# Side-chain swaps in a nanobody designed against an SsgA family protein

The target is an SsgA family sporulation and cell division regulator. The site is a surface of β-strands and adjoining loops, with both hydrophobic and charged side chains. All structures and binding effects described here come from computation, not from experiment.

Target sequence: MPRDPLPAPSDASLAATPTGGDEEGSTAAPAAVEEVLTMRIALGEEAVGEVSTRFRFDPQRPYEVLLTFHLGRPDEADWVFSRELLRDGLTTLSGQGDVKLWPAYCPCHGATLHVALESPHGSALLEVAKSKVQDWLDRTYAQVSEAAEASCGPTDAQLAALLAGGFPTD

Starting nanobody: QVQLQESGGGLVQAGGSLRLSCAASGNIPSNGIYGWYRQAPGKEREFVAAIFSEDSTFYADSVKGRFTISRDNAKNTVYLQMNSLKPEDTAVYYCASLTEGYWGQGTQVTVSS

This is the structural model for those sequences.
Amino acid sequence: MPRDPLPAPSDASLAATPTGGDEEGSTAAPAAVEEVLTMRIALGEEAVGEVSTRFRFDPQRPYEVLLTFHLGRPDEADWVFSRELLRDGLTTLSGQGDVKLWPAYCPCHGATLHVALESPHGSALLEVAKSKVQDWLDRTYAQVSEAAEASCGPTDAQLAALLAGGFPTD
Amino acid sequence: QVQLQESGGGLVQAGGSLRLSCAASGNIPSNGIYGWYRQAPGKEREFVAAIFSEDSTFYADSVKGRFTISRDNAKNTVYLQMNSLKPEDTAVYYCASLTEGYWGQGTQVTVSS
Repeated sequence: MPRDPLPAPSDASLAATPTGGDEEGSTAAPAAVEEVLTMRIALGEEAVGEVSTRFRFDPQRPYEVLLTFHLGRPDEADWVFSRELLRDGLTTLSGQGDVKLWPAYCPCHGATLHVALESPHGSALLEVAKSKVQDWLDRTYAQVSEAAEASCGPTDAQLAALLAGGFPTD
Repeated sequence: QVQLQESGGGLVQAGGSLRLSCAASGNIPSNGIYGWYRQAPGKEREFVAAIFSEDSTFYADSVKGRFTISRDNAKNTVYLQMNSLKPEDTAVYYCASLTEGYWGQGTQVTVSS
């Protein structure tokens, strides 16, 4: 939790501020940036299946994005990625280990982002329109810029997970 | 510009092995991503394996532990070593440059029971 700077003896450290701090009044903070995109599974028989996936950015945690695969189904799965990993994956191979993202071109679907995931439950390779992910991600950077993100440090656990390329949440 | 040519397919008994090769004519970027897909009759094309620019790999669950993708950049060639083959592996196998969307013409693999 950040601490107020000093002091203010002529005012309390949160002099007139604490009551306003959590009103959801910050235009950068109150609304998550969400979009539901259709992704396609590219493994096995499921390659013809569509996967409704929610992309969510919380401006209070600007280093990360949350993807919820199979939205609304019992097999719904949450994965947290670094925002930078997702941005980089739109232009080059990004991630290592359990998560890899890369741009690709498919004659039938055009420019896509491929997302490869490995977990104890199995592997998945998913595709999504590159432009739709880029547009959503641009909205997240319009809300919290890269420079503003740099002024907010992740926790040690967040940093370790983000450096590994992403992690599922239960 | 880049042409991919698969070879090494054939008929093999269940439990057997085959090694597929994918030779590129033209300049293959060393930072490219290459892979193998397969298509059985009446089915959609499905992913088999990929090899990334740093030589890490990714496999479909159905082939993990049995198939190995590799490459030799000096020969502009990507390989798929297929061991412990099953009749379910019967398909036309395609080599692909995943980032550029180039596909080979395919090579038939048939695994008899």

Numbering runs sequentially along each chain and follows no antibody scheme. Swaps always refer to the binder, and each design is compared with the parent sequence, the best one up to that point.

## 1. F52Y, F58V, L98E and T99I

Predicted binding by this variant trails that of the parent sequence. In the parent's CDR2, F52 lies against target L93, K100 and W102, while F58 covers target A116, E118 and S123. CDR3 residues 98 and 99 only graze the target. The variant has no reliable pose, so the loss of the F58 ring is only a possible cause.

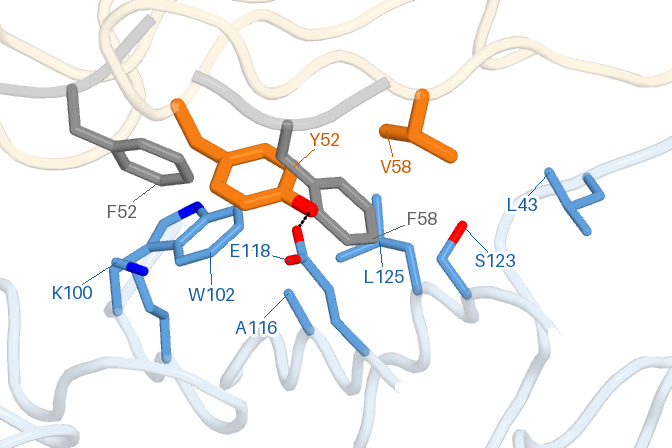
F52Y and F58V near target K100, W102, A116 and E118, with old side chains gray, new ones orange and target residues blue. Each close-up shows one of several predicted models, with close polar atoms joined by dashes; only those that persist from model to model count as bonds in the text.

## 2. I33L and G101L

In this binder, I33L with G101L reduces predicted binding. I33 in CDR1 rests on target L93 and W102, and G101 in CDR3 skims target Y105 and P107. Leucine changes the branching at one position and adds bulk at the other, but no dependable pose emerges to show which matters.

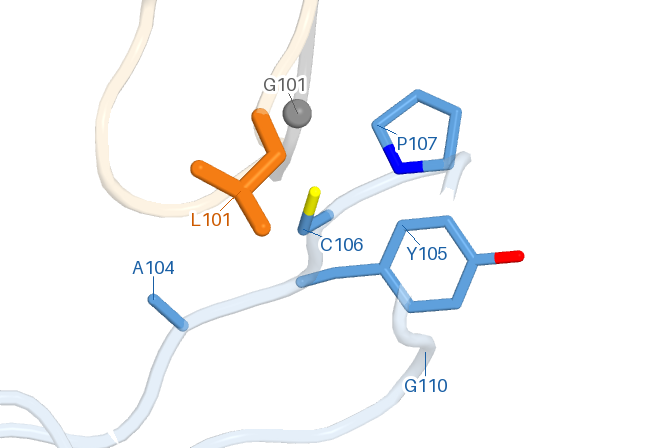
G101L, overlaid on the parent pose, near target Y105, C106 and P107.

## 3. I33Y, F52L, S53A and S56Q

These swaps are expected to weaken binding. Binder I33 and F52 share the hydrophobic patch at target L93 and W102, with the two serines at its margin. Reshaping both may spoil the fit, although the variant cannot be placed with confidence.

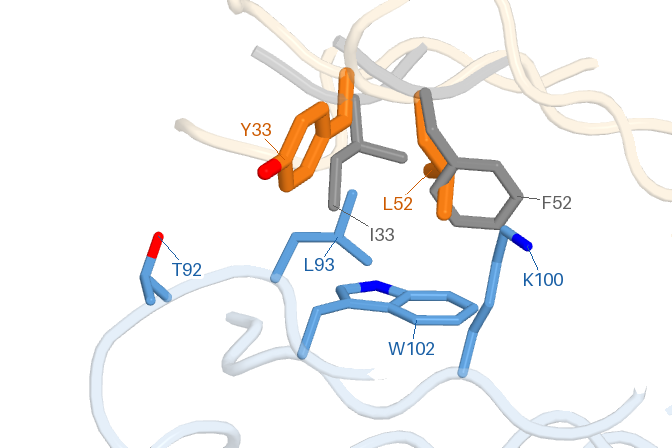
F52L and I33Y, overlaid on the parent pose, near target L93, K100 and W102.

## 4. F52H, F58L and G101L

Introduce these swaps and the result is a predicted decline in binding. Histidine is more polar than F52, and leucine lacks the flat face that F58 presents to the target. The pose is again uncertain, and the parent stays unchanged.

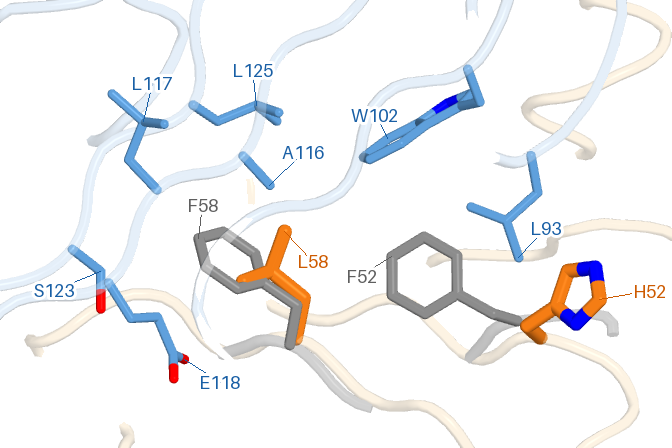
F58L and F52H, overlaid on the parent pose, near target L93, W102, A116 and E118.

## 5. E54D and Y59L

Checked in silico, this CDR2 pair looks like an upgrade. E54 only brushes target K100, whereas the shorter D54 forms a salt bridge with it, and binder S56 gains a hydrogen bond to the same lysine. L59 makes a backbone hydrogen bond to target S123, which Y59 hardly reaches. These polar contacts plausibly explain the gain, and both swaps are carried forward.

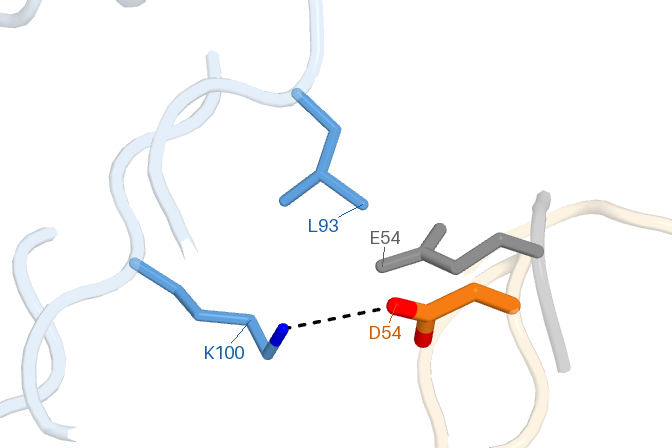
E54D near target L93 and K100.

## 6. D54Q and F58W

With these swaps, predicted affinity falls steeply relative to the parent sequence. Glutamine removes the charge that pairs with target K100. Tryptophan enlarges a ring already lying across target A116, E118 and S123 to L125. Either could be responsible, as no reliable pose results.

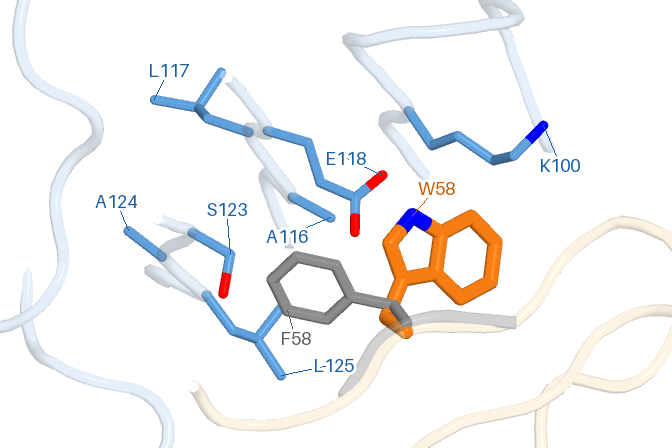
F58W, overlaid on the parent pose, near target A116, E118, S123 and L125.

## 7. D55G, L98F and E100D

Modelled binding by this variant falls short of the parent's. Unlike the loosely placed L98, F98 packs against target A104 and shares a backbone hydrogen bond with target Y105, while binder W103 reaches target P107. Positions 55 and 100 remain peripheral. However, D54 and S56 both let go of target K100, which may outweigh the new contacts.

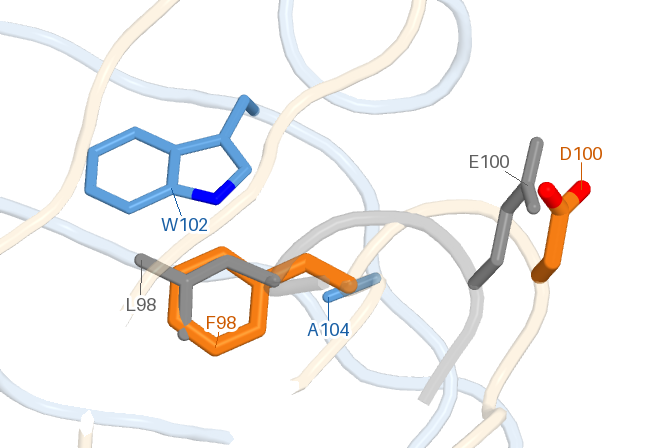
L98F and E100D near target W102 and A104.

## 8. F52Y, D54R and T99A

In this binder, the combination sharply reduces predicted binding. R54 puts a positive charge where D54 pairs with target K100, so repulsion is plausible. The swaps also add a hydroxyl to F52 and trim T99, whose backbone bonds to target Y105. No trustworthy pose separates these effects.

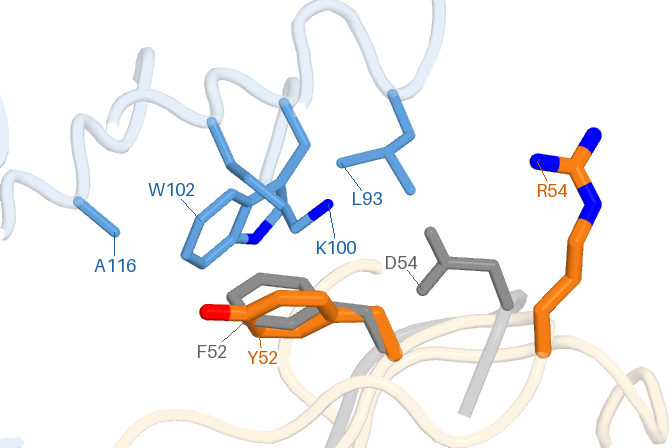
F52Y and D54R, overlaid on the parent pose, near target L93, K100 and W102.

## 9. S53Y, S56Q, E100L and G101V

These swaps are expected to weaken binding greatly. Q56 replaces a serine that hydrogen bonds to target K100, and the others add hydrophobic surface near target L93 and Y105. Crowding is possible, but the pose is too uncertain to confirm it.

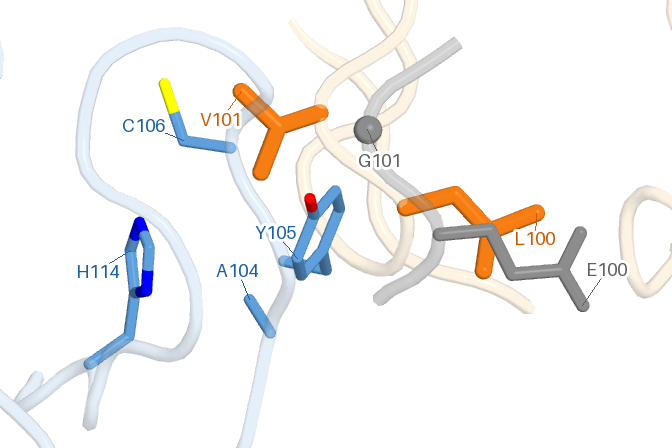
G101V and E100L near target A104, Y105 and C106.

## 10. P29S, I33V, L98M and T99D

Introduce this set and predicted binding improves. S29, like P29, stays clear of the target. V33 keeps the packing on target W102, D99 keeps the backbone bond to target Y105, and M98 makes only light contact, as L98 does. The contacts do not explain the gain. All four swaps join the parent sequence.

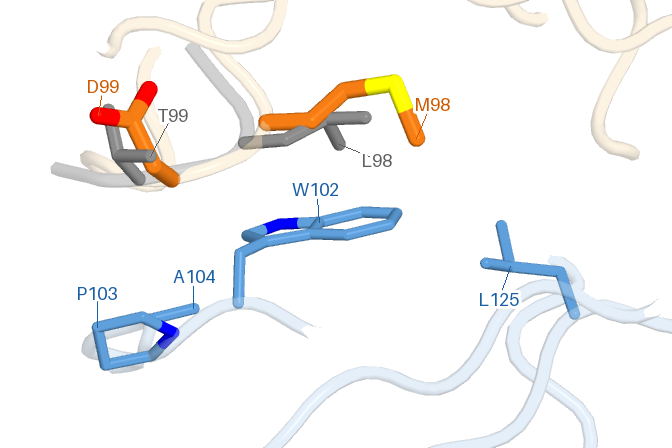
T99D and L98M near target W102, P103, A104 and L125.

## 11. N31I and E100G

In silico, this pair looks like a downgrade. Isoleucine cannot reproduce the hydrogen bond from N31 in CDR1 to target T92, and G100 loses a faint contact with target Y105. In the binder framework, D61 loses its bond to the backbone of target S123, and K64 its salt bridge with target E118. The lost polar contacts may account for the decline.

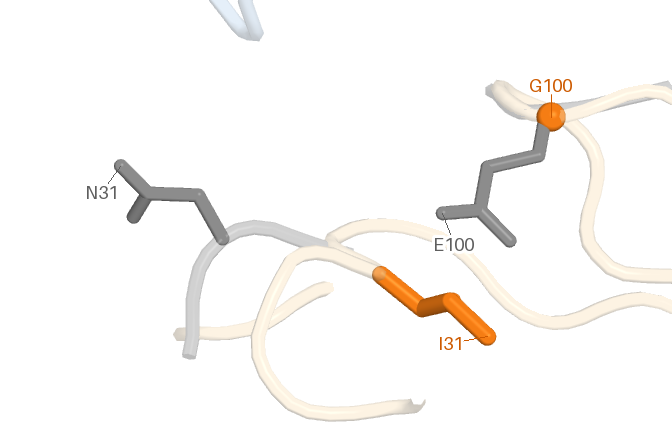
N31I and E100G, with the parent overlaid on the new pose and no target residue close enough to draw.

## 12. G32P, L59Y and E100G

Computed affinity increases with these swaps, and the pose shifts. P32 packs against target L93, where glycine makes no lasting contact, and may also stiffen CDR1. Binder M98 settles onto target T92 and P103, and framework Y37 hydrogen bonds to target H114.

The restored Y59 gives up the backbone bond to target S123, and G100 remains marginal. The salt bridges to target K100 and E118 disappear, as does the D61 bond to the S123 backbone, suggesting that better packing can compensate for polar contacts. All three swaps are kept. E100G also appears in design 11, so its effect is either small or dependent on the accompanying swaps.

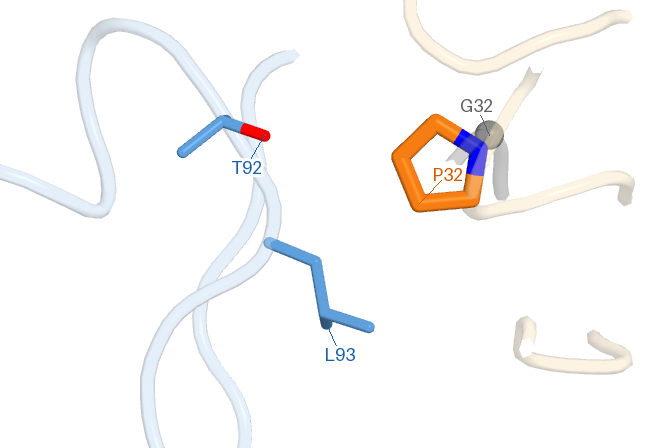
G32P near target T92 and L93, with the parent overlaid on the new pose.

## 13. S56D and F58D

Predicted binding by this variant lags far behind the parent's. D56 might suit nearby target K100, but D58 replaces a well-packed ring with a negative charge beside target E118. Lost packing and repulsion are likely causes, though no confident placement is found.

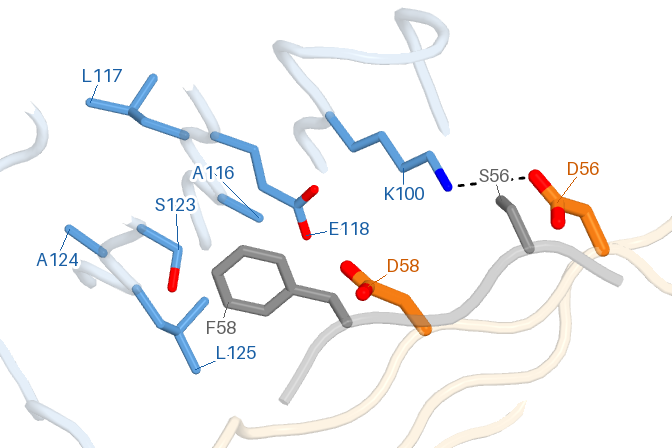
F58D and S56D near target K100, A116, E118 and L125.

## 14. F58M and G101V

In this binder, the pair greatly reduces modelled binding. M58 retains most of the ring's contacts but loses target E118, while V101, like glycine, only grazes target Y105. The pose moves, separating binder Y37 from target H114, S62 from target G44 and K64 from target S123. The salt bridge from D54 to target K100 returns, so that bridge alone does not appear sufficient.

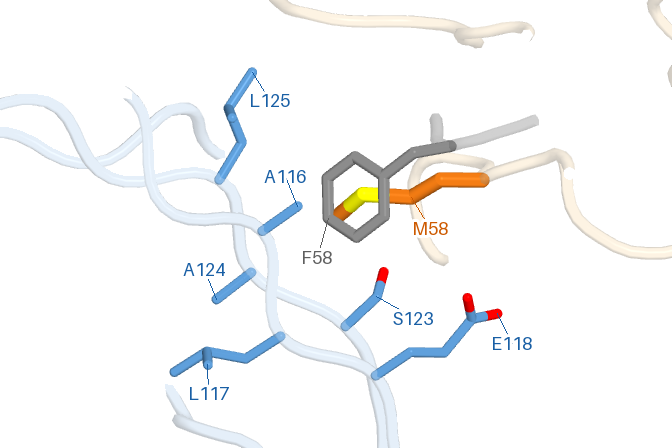
F58M near target A116, E118, S123 and L125.

## 15. P32L, V33S, Y59F and M98Q

These swaps are expected to weaken binding severely. In the parent, P32, V33 and M98 together cover target T92, L93, W102 and P103. None of the new residues holds a steady contact, and in the shifted pose F58 leaves target A124 and L125. Polar serine and glutamine are probably poor partners for this largely hydrophobic patch.

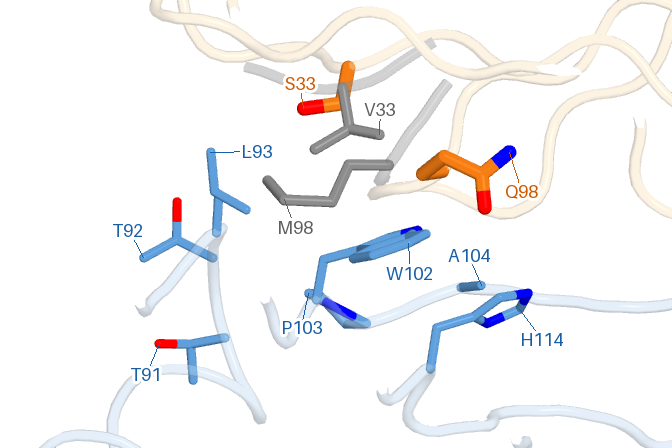
M98Q and V33S near target T92, L93, W102 and P103.

## 16. V33I and M98I

Introduce these conservative swaps and predicted binding drops steeply. I33 keeps target W102 but loses L93. I98 trades methionine's packing for contact with target A104 and a backbone bond to target Y105, much like F98 in design 7. As the pose shifts, binder P32 leaves target L93 and Y37 leaves target H114. Side-chain shape therefore seems to matter here, beyond hydrophobicity.

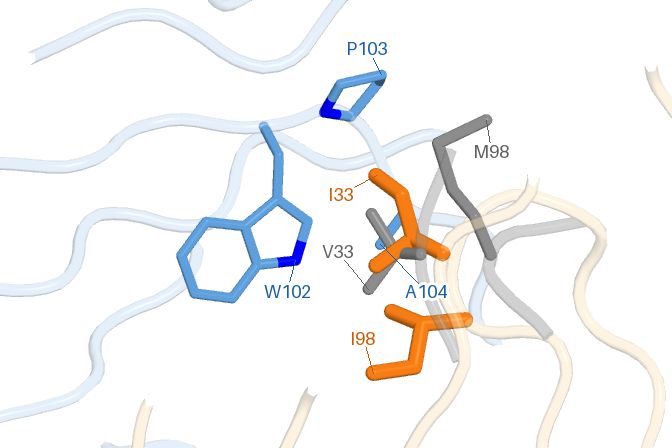
M98I and V33I near target W102, P103 and A104, with the parent overlaid on the new pose.

## 17. F52E, F58M, M98I and G101Y

Checked in silico, this set looks like a major downgrade. It alters the main packing residues F52, F58 and M98 together, placing a charge beside target L93 and W102, and adds a ring at position 101. Without a reliable pose, no single swap can be blamed.

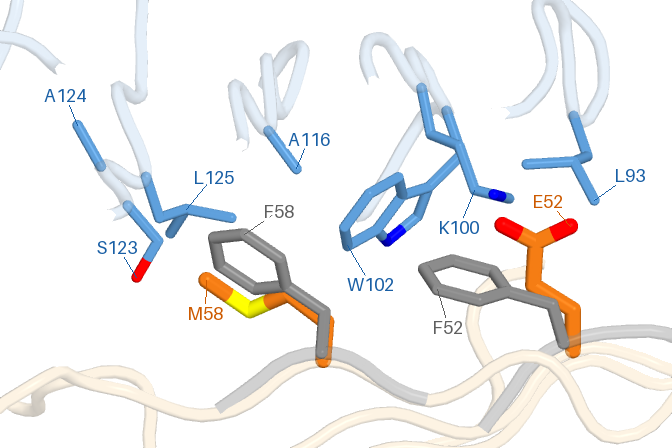
F58M and F52E, overlaid on the parent pose, near target L93, W102, A116 and L125.

## What the target wants from a binder

The best sequence is design 12, which carries P29S, G32P, I33V, E54D, L98M, T99D and E100G. Its predicted binding is far better than that of the starting nanobody, and its modelled interface is moderately confident.

Final nanobody: QVQLQESGGGLVQAGGSLRLSCAASGNISSNPVYGWYRQAPGKEREFVAAIFSDDSTFYADSVKGRFTISRDNAKNTVYLQMNSLKPEDTAVYYCASMDGGYWGQGTQVTVSS

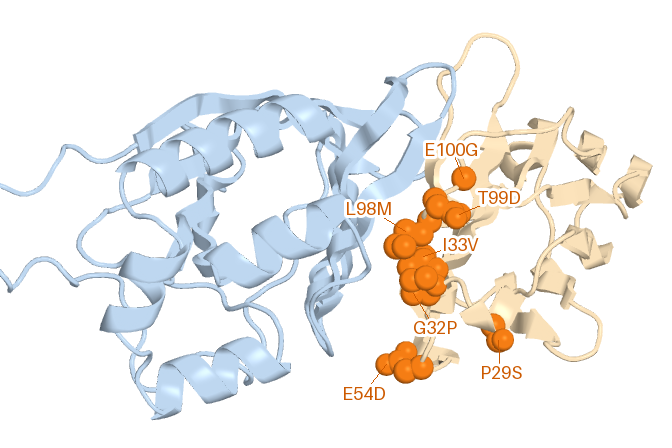
The final complex, with the target pale blue, the binder pale orange and side chains that differ from the start as orange spheres.

The predictions favor close hydrophobic packing around target L93 and W102: compact P32 and V33, a small A50, aromatic F52 and a flexible, unbranched M98. They also favor phenylalanine at binder position 58, spanning target A116, E118 and S123 to L125.

The framework completes the interface. Binder F47 packs on target L125 and W103 on target Y105 to P107. Y37 hydrogen bonds to target H114, D61 and K64 do so to target S123, and R45 pairs with target E127. Aspartate at position 54 suits target K100 in some poses, although the final one lacks that salt bridge.

The predictions argue against replacing F52 or F58, enlarging G101, putting a positive charge at 54, or combining polar residues at 33 and 98. Every design with such a change fares worse, but each carries several swaps, so these preferences remain inferences.